The target is a bacterial protein containing a HicB-like antitoxin domain.

Target sequence: MKLSVVLERSEEGGYSVFVPSLPGCISEGETKEEALENIREAIQLYLEPVEDDMGFGPNAEIAELAL

Starting antibody Fv, numbered sequentially along its heavy (H:) and light (L:) chains: VH: EVQLVESGGGLVQPGGSLRLSCAASGFTSKILPENWVRQAPGKGLEWVGEIGNRINGYTTHYAESVKGRFTISRDDSKNSLYLQMNSLKTEDTAVYYCARWSPGFQVYTSKRSQEVPWGQGTTVTVSS VL: DIVMTQTPLSLSVTPGQPASISCKSSQSLQYARGRYGLNWVLQKPGQSPQRLIYEASNRASGVPDRFSGSGSGTDFTLKISRVEAEDVGVYYCMQTLYGATFGQGTKLEIK

A model of the two together, with the target as the first chain:
């Protein structure tokens, strides 16, 4: 899966980075490379299900899609 | 090194207003939510409210005890956070701190978000 | 709103002995697998608060390794393996997922 990210250079140095398609998925780094590494981890955390807190109902079915 | 410095505290009568400021110096995150926390004399820490970043739309949230009376704003070009306090009550007497922390799922960063010490605070006294 | 409950509210500890503080939240603080929005903050007498532990178990920079955090879900613990005189103060747990909420604080004193 490919996601677009937006990098913004800070006037004091460093970068902020966010994922437009994932609201609230944002990170930062001192360098572009660090910011990209950090947002990759943030995306993984954002998309990872939290098993104990998902609250499935009795009629729910879990299916997986390869994207 | 990052420092947070609060200012604007003072003595005010009930029903009055004050505006607190928090200035950040050094290399600081612009993506972390910024927070106000207060501590009444002899009491524990109480969260007052937060303001999100530019990408979040500067969305604010407030503790119920201050909702409708206090307004948080930020100016990223000045690395500054503000707390406008209106209709002050004696219960608002406290030391006010600004603080930043990662909320977890919104921001993942190592040094900028994890190395910001709390400031010294600014004292607000509301009494007749 | 999330309620954060600390126990005990007061500790008196002989130097060199361990201490343990419990924190319970009214709802889960897990935001991802193995990740929790739970922090520990220390306020020493006459000082501003300082962060000790973030994400339940990670020590902040400069915090001695005698401090450790553990727990998951709604139940969290701060442990000090050997209490020193400089450890006196009030310890707060703090959730940071839904605004923020502090526990009532635990005052640690030296006997």
């Amino acid at each position: 899966m490919k996601l677009s990210v937006v990098l913004e250079r800070s006037e004091e140095g460093g970068y902020s980075v966010f994922v437009p398609s994932l609201p609230g998925c944002i990170s930062e780094g001192e360098t572009k490379e660090e910011a990209l590494e950090n947002i990759r981890e943030a995306i993984q955390l954002y998309l990872e299900p939290v098993e104990d807190d998902m609250g499935f109902g009795p009629n729910a079915e879990i299916a997986e899609l390869a994207l | 090194e990052v420092q947070l410095v609060e200012s604007g505290g003072g003595l005010v009568q009930p029903g009055g207003s004050l505006r607190l400021s928090c200035a950040a110096s050094g290399f600081t995150s612009k993506i972390l939510p910024e927070n106000w926390v207060r501590q009444a004399p002899g009491k524990g820490l109480e969260w007052v409210g937060e303001i999100g970043n530019r990408i979040n739309g500067y969305t604010t949230h407030y503790a119920e005890s201050v909702k409708g009376r206090f307004t948080i704003s930020r100016d990223d070009s000045k690395n500054s956070l503000y707390l406008q306090m209106n209709s002050l009550k004696t219960e608002d007497t406290a030391v006010y701190y600004c603080a930043r922390w990662s909320p977890g799922f919104q921001v993942y960063t190592s040094k900028r978000s994890q190395e910001v010490p709390w400031g010294q605070g600014t004292t607000v006294t509301v009494s007749s | 709103d999330i309620v954060m409950t600390q126990t005990p509210l007061s500790l008196s500890v002989t130097p060199g002995q361990p201490a343990s503080i419990s924190c319970k939240s009214s709802q889960s603080l897990q935001y991802a697998r193995g990740r929790y929005g739970l922090n520990w903050v220390l306020q020493k007498p006459g000082q501003s608060p300082q962060r000790l532990i973030y994400e339940a178990s990670n020590r902040a920079s400069g915090v001695p390794d005698r401090f450790s955090g553990s727990g998951s879900g709604t139940d969290f613990t701060l442990k000090i393996s050997r209490v020193e005189a400089e450890d006196v103060g009030v310890y707060y747990c703090m959730q940071t997922l839904y605004g923020a909420t502090f526990g009532q604080g635990t005052k640690l004193e030296i006997k």

Nothing here was measured: all structures and effects on binding are a model's predictions.

Between the starting sequence and the H:Lys30Glu/H:Arg112Leu/L:Ser28Asn/L:Tyr31Val variant, the better predicted binder is the starting sequence, which remains the parent. In it, H:Lys30 forms a salt bridge with target Glu12, and H:Arg112 lies against target Glu28. The variant cannot be placed reliably, but removing positive charges and adding a negative one probably suits this acidic surface poorly.

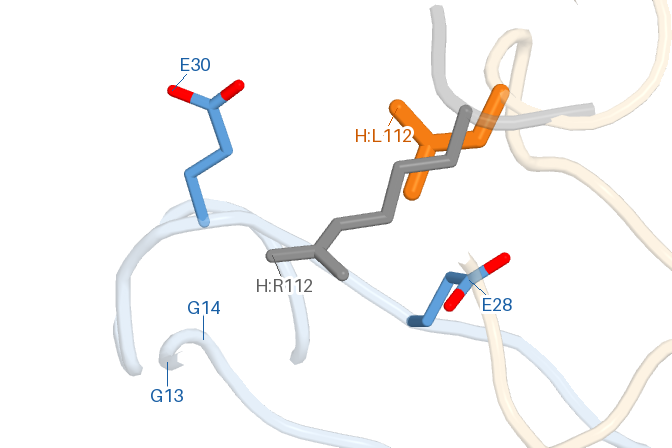
H:Arg112Leu, old side chain gray and new orange, with target Gly13, Gly14, Glu28 and Glu30 in blue. Throughout, dashed lines are the polar contacts of just the one model drawn; the discussion ignores those that don't recur across predictions.

The expectation for H:Ser102Ala/H:Gln106Met/H:Tyr108Val/H:Thr109Leu is that binding stays about the same, so the parent sequence stands. H:Val108 loses the tyrosine's hydrogen bond to target Glu41, but still touches target Asn38 and Glu41 and adds a backbone hydrogen bond to target Ser27. H:Ser113 gains a bond to target Glu28. Gains and losses may cancel.

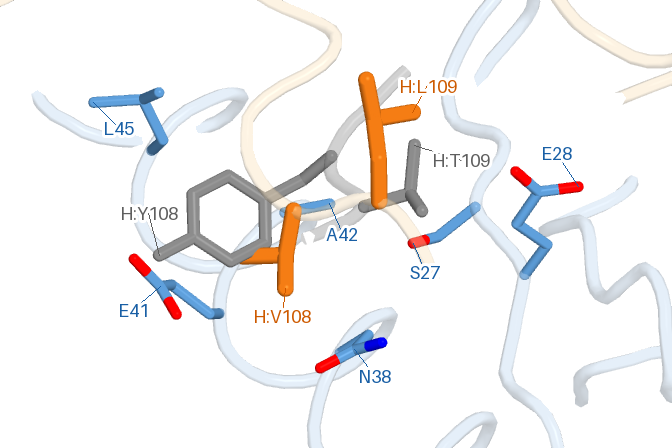
H:Tyr108Val/H:Thr109Leu with target Ser27, Glu28, Asn38 and Glu41.

What H:Arg54Gly/L:Ser28Asn/L:Arg33Tyr does to predicted binding is reduce it. In the parent sequence, H:Arg54 pairs with target Glu8 and L:Arg33 with target Glu48. No dependable structure emerges, but neither glycine nor tyrosine can form those salt bridges, a likely cause.

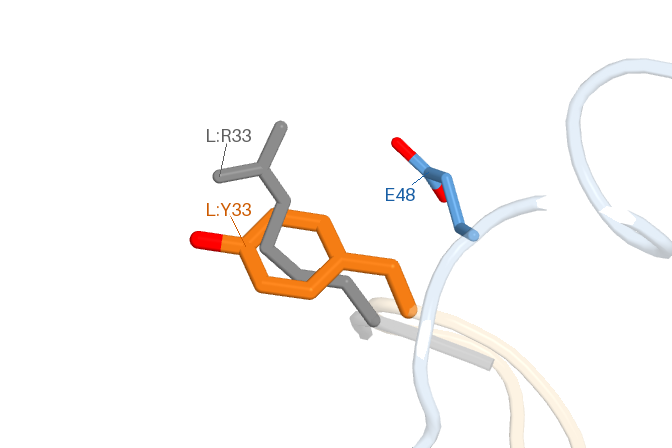
L:Arg33Tyr with target Glu48.

It would seem that H:Ser29Ile/H:Ile31Val/H:Tyr108Arg/H:Ser113Phe leaves computed affinity lower. Isoleucine cannot replace the H:Ser29 hydroxyl as a hydrogen-bonding partner for target Glu28, and valine trims H:Ile31, which covers the target strand from Ile26 to Glu28. Either could matter, though the variant's pose is uncertain.

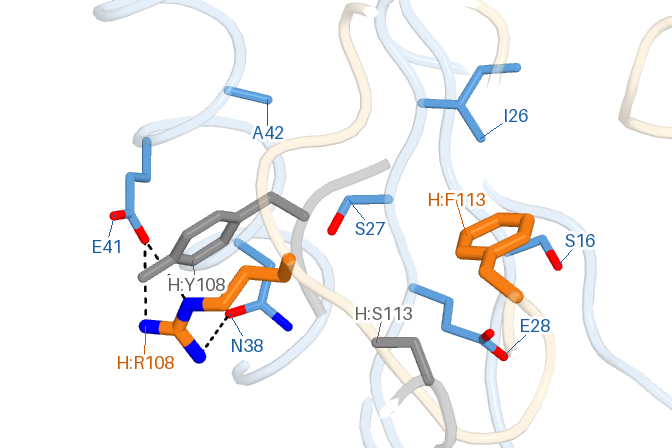
H:Tyr108Arg/H:Ser113Phe with target Ser16, Ile26, Glu28, Asn38 and Glu41.

The modelled effect of H:Ile55Met/L:Ala32Leu/L:Arg33Gln on binding is negative. H:Ile55 normally rests on target Phe18 and Ile26, and the small L:Ala32 fits against target Leu45. With no trustworthy pose, one can only infer that reshaping these hydrophobic contacts, or removing the charge facing target Glu48, is costly.

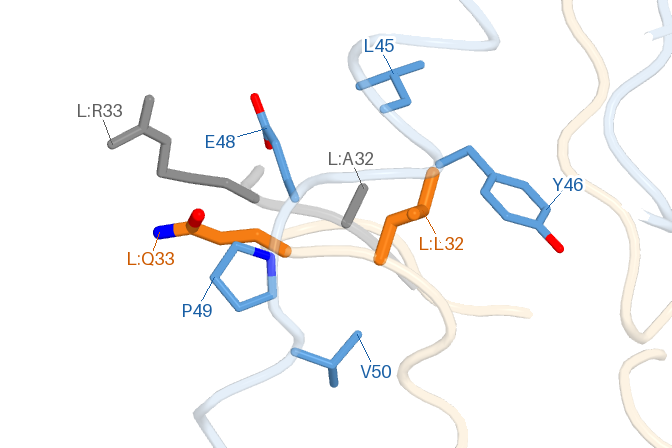
L:Ala32Leu/L:Arg33Gln with target Leu45, Tyr46, Glu48 and Val50.

Of the parent sequence and the H:Ser29Arg/H:Tyr108Asn/L:Ser28Gly variant, neither is predicted to bind clearly better, and the parent is kept. H:Arg29 replaces a hydrogen bond with salt bridges to target Glu28 and Glu30. Perhaps offsetting this, H:Asn108 leaves target Asn38 and Glu41 for Ile26, and L:Gly28 loses the hydrogen bond to target Asp53.

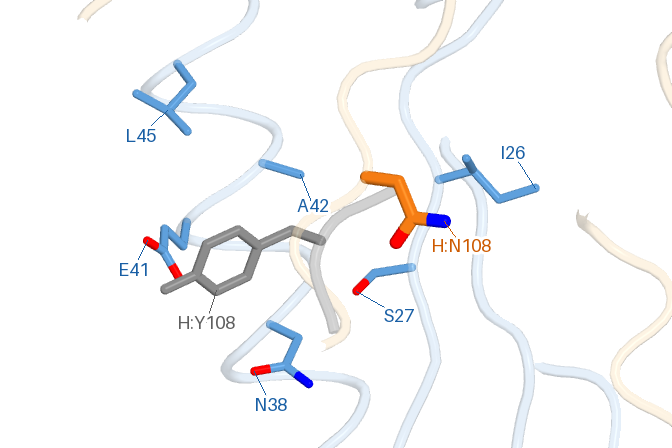
H:Tyr108Asn with target Ile26, Ser27, Asn38 and Glu41.

The expectation for H:Lys30Arg/H:Gly104Pro/H:Gln106Phe/H:Tyr108Ser is much stronger binding, and this variant becomes the parent sequence. The binder shifts on the target. Where glutamine met target Ile26, H:Phe106 lies along the strand from Ile26 to Glu28. H:Phe105 now reaches the target helix at Leu45 and Tyr46, and the H:Val107 backbone bonds to target Ser27.

These gains come despite losing the H:Lys30 salt bridge and most contact at H:108. A rigid proline and a small serine may help the third heavy-chain loop, CDR-H3, settle between strand and helix, but no mutation can be credited alone.

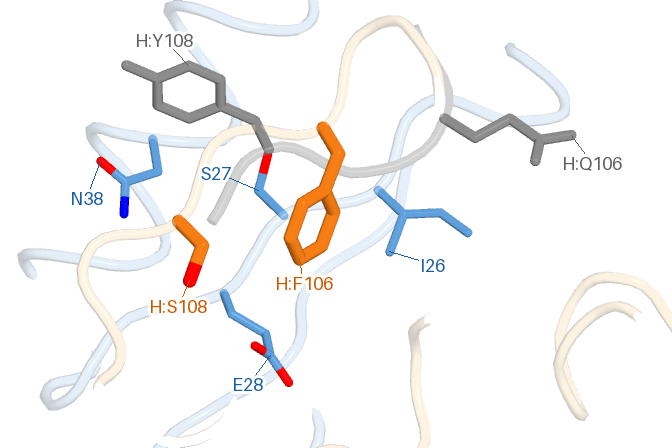
H:Gln106Phe/H:Tyr108Ser with target Ile26, Ser27, Glu28 and Asn38, the earlier binder laid onto the variant's pose.

Relative to this new parent, H:Arg54Lys/H:Phe106Gln/H:Ser108Val greatly reduces predicted binding. Glutamine removes the ring covering the target strand, valine adds a branched side chain to the loop, and lysine may reproduce the arginine's bridge to target Glu8 imperfectly. The complex is too uncertain to separate these possibilities.

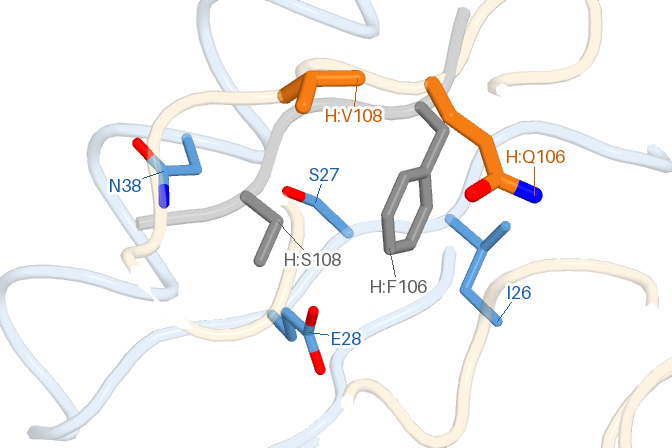
H:Phe106Gln/H:Ser108Val with target Ile26, Ser27, Glu28 and Asn38.

H:Ile31Gln/H:Val107Leu/L:Tyr31Met/L:Ala32Val appears to leave computed affinity far lower. In the parent sequence, H:Val107 bonds through its backbone to target Ser27 and Glu28 while nestling against target Asn38, Glu41 and Ala42. Leucine may be too long for that space, and H:Gln31 too polar for target Ile26, although no reliable pose confirms either.

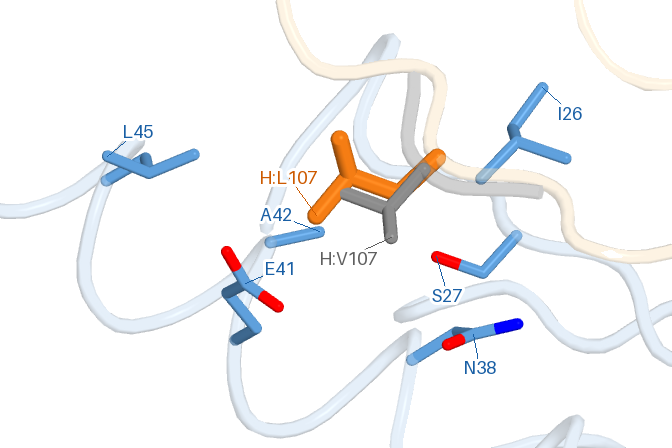
H:Val107Leu with target Ser27, Asn38, Glu41, Ala42 and Leu45.

The predicted effect of H:Asn53Ala/H:Phe106Trp/H:Thr109Ser/H:Ser110Trp on binding is strongly negative. H:Trp106 covers the same residues as phenylalanine. H:Ser109 keeps its bonds to target Glu34 and Asn38 but loses backbone pairing with target Glu28, while H:Trp110 trades a hydrogen bond to target Glu30 for contact with target Gly13 and Gly14. The bulky tryptophans may strain the loop; the contacts alone do not explain so large a drop.

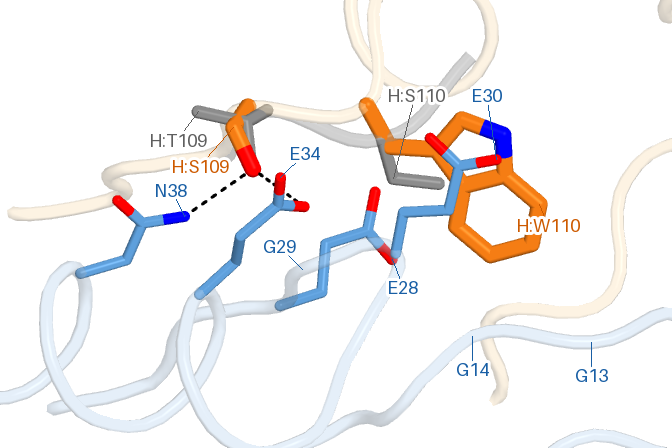
H:Thr109Ser/H:Ser110Trp with target Gly13, Gly14, Glu28, Glu30, Glu34 and Asn38.

Between the parent sequence and H:Arg30Thr/H:Ser108Ile/L:Ala32Asn/L:Arg33Tyr, the better modelled binder is the parent, by far. The variant, which finds no convincing placement, removes the charge paired with target Glu48 and puts a polar amide where alanine met target Leu45. Both are plausible liabilities, as is the larger side chain at H:108.

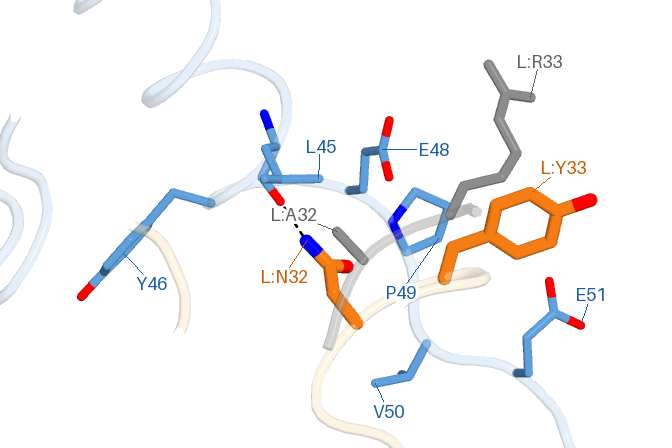
L:Ala32Asn/L:Arg33Tyr with target Leu45, Tyr46, Glu48 and Val50.

H:Pro104Gly/H:Phe106Gln/H:Ser108Val/H:Val116Ala is expected to weaken binding greatly. The pose shifts, and H:Gln106 only grazes target Gly24. Although H:Val108 reaches target Ala42, H:Phe105 leaves target Leu45 and Tyr46, and H:Val107 loses its bond to target Ser27. This reversal of the earlier gains suggests that H:Pro104, H:Phe106 and H:Ser108, as a group, position their neighbours.

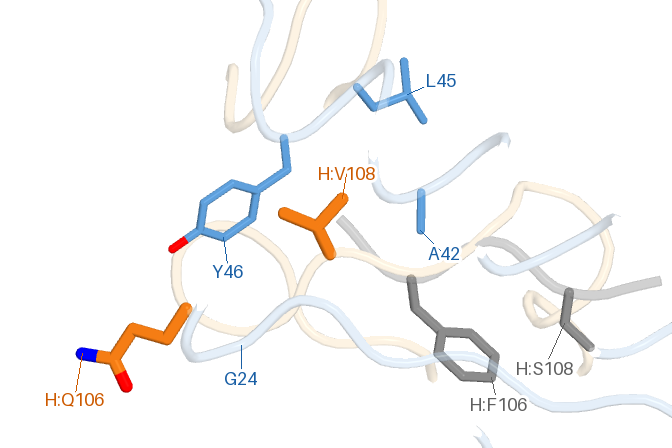
H:Phe106Gln/H:Ser108Val with target Gly24, Ala42, Leu45 and Tyr46, the parent laid onto the variant's pose.

What H:Phe27Leu/H:Arg30Tyr/H:Phe106Tyr/H:Ser110Met does to predicted binding is essentially nothing, so the parent sequence stays. H:Tyr106 preserves the ring's contacts and hydrogen-bonds to target Glu28, while H:Tyr30 bonds to target Glu8. H:Met110 lies along target Glu28 to Glu30 without serine's hydrogen bond, and H:Thr109 loses its backbone pairing. Those losses, also seen in the tryptophan variant, can apparently be tolerated or offset.

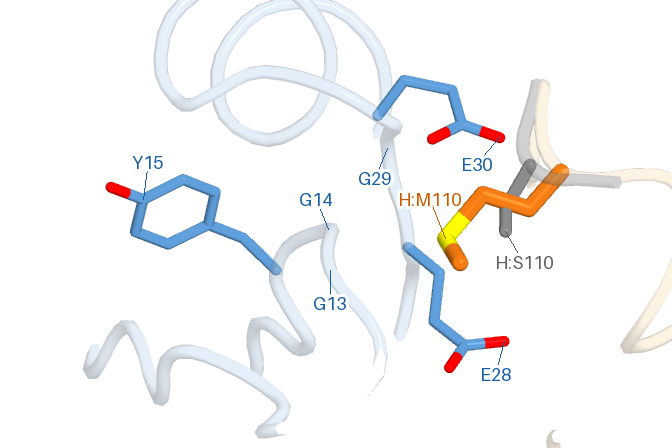
H:Ser110Met with target Gly13, Gly14, Glu28, Gly29 and Glu30.

It would seem that H:Pro33Leu/H:Asn56Ser/H:Ser102Pro leaves computed affinity higher, making this the new parent sequence. None of the replaced residues held a steady contact, and of the new ones only H:Ser56 brushes the target, at Ile26. Elsewhere, H:Ser108 settles against target Glu28 and H:Arg112 bonds to the backbone of target Glu12. The benefit is probably indirect, perhaps because removing one proline and adding another adjusts loop shape.

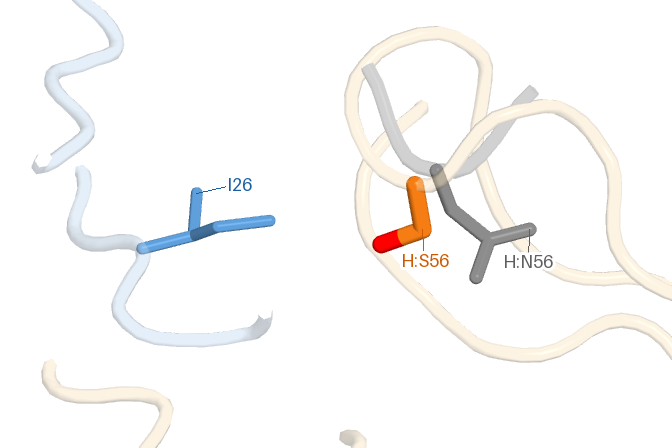
H:Asn56Ser with target Ile26.

The modelled effect of H:Ser29Asn/H:Phe106Tyr/H:Arg112Lys on binding is sharply negative. H:Arg112 bonds to the backbone of target Gly13 and Glu12 and forms a salt bridge with target Glu30; lysine keeps none of this. H:Asn29 loses the bond to target Glu28, H:Tyr106 gains one but leaves target Ile26, and H:Thr109 and H:Lys111 also lose hydrogen bonds. Since H:Tyr106 was tolerated in another combination, suspicion falls on losing the serine or arginine's broad guanidinium group.

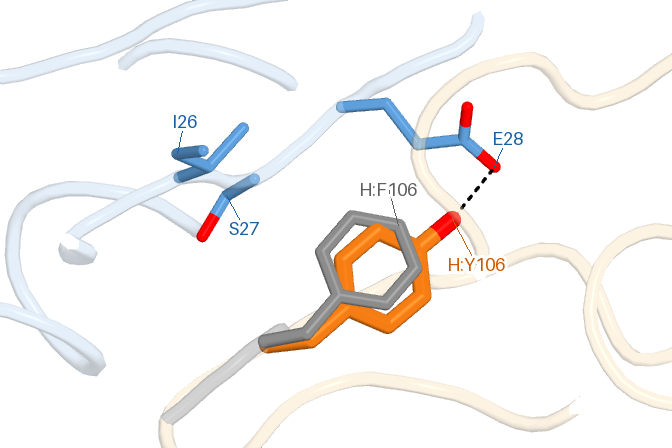
H:Phe106Tyr with target Ile26, Ser27 and Glu28.

Of the parent sequence and H:Arg30Gly/H:Gly52Ser/L:Tyr31Leu/L:Gly37Gln, the parent is predicted to bind far better. These positions have little or no target contact before or after, so direct contacts do not explain the result. Adding and removing glycines may disturb the backbone: H:Ile31 leaves target Glu28, and H:Lys111 loses its backbone bond to target Glu30.

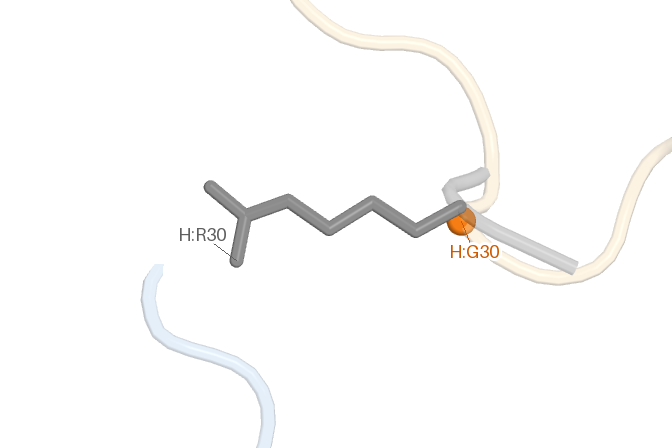
H:Arg30Gly, with no target residue near enough to draw.

The expectation for H:Val107Gln/H:Ser108Tyr/H:Thr109Gln/L:Ala32Val is much weaker binding. In the parent sequence, H:Val107 and H:Thr109 pair their backbones with target Glu28 while also contacting the helix. Their compact, beta-branched side chains favor an extended backbone, which glutamines flanking a bulky tyrosine may not maintain. The variant's own pose is unresolved.

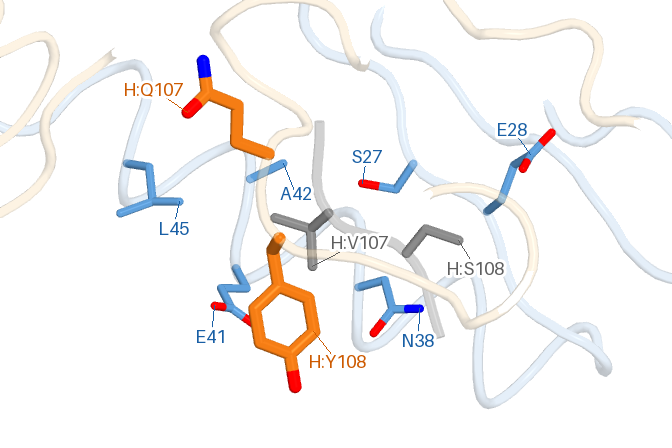
H:Val107Gln/H:Ser108Tyr laid onto the parent's pose, with target Ser27, Glu28, Asn38, Glu41 and Ala42.

The best design combines H:Lys30Arg/H:Gly104Pro/H:Gln106Phe/H:Tyr108Ser with H:Pro33Leu/H:Asn56Ser/H:Ser102Pro. Its interface is modelled with confidence, and it is predicted to bind far better than the start.

Final sequence: VH: EVQLVESGGGLVQPGGSLRLSCAASGFTSRILLENWVRQAPGKGLEWVGEIGNRISGYTTHYAESVKGRFTISRDDSKNSLYLQMNSLKTEDTAVYYCARWPPPFFVSTSKRSQEVPWGQGTTVTVSS VL: DIVMTQTPLSLSVTPGQPASISCKSSQSLQYARGRYGLNWVLQKPGQSPQRLIYEASNRASGVPDRFSGSGSGTDFTLKISRVEAEDVGVYYCMQTLYGATFGQGTKLEIK

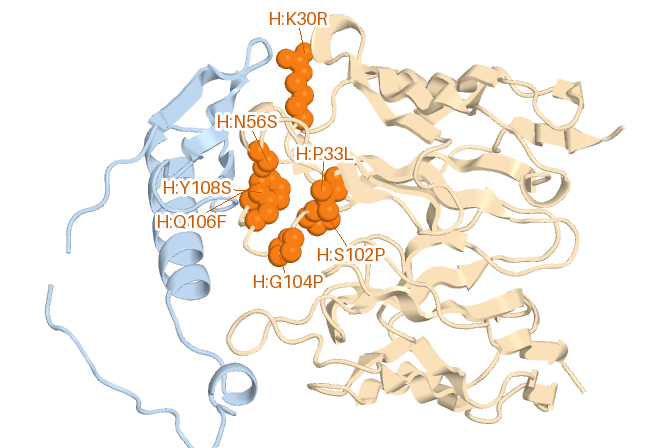
The final complex, target pale blue and binder pale orange, with side chains that differ from the start as orange spheres.

The predictions favor a CDR-H3 that pairs with the target strand at Ser27 and Glu28 while reaching the nearby helix. This means phenylalanine at H:105 against target Leu45 and Tyr46, phenylalanine or possibly tyrosine at H:106, compact H:Val107 and H:Thr109, and a small serine between them. Prolines at H:102 and H:104 may support that shape. Around the loop, H:Ile31, H:Ile55 and the small L:Ala32 supply hydrophobic contact, and H:Ser29 bonds to target Glu28.

For the target's acidic residues, the predictions favor arginines: H:Arg54 for Glu8, H:Arg112 for Glu30, L:Arg35 for Glu41 and L:Arg33 for Glu48. They disfavor variants that replace H:Arg54, H:Arg112 or L:Arg33, remove the ring at H:106, or enlarge the final residues at H:107 to H:109 or L:32. Because every variant carries several mutations, each single-position preference remains an inference.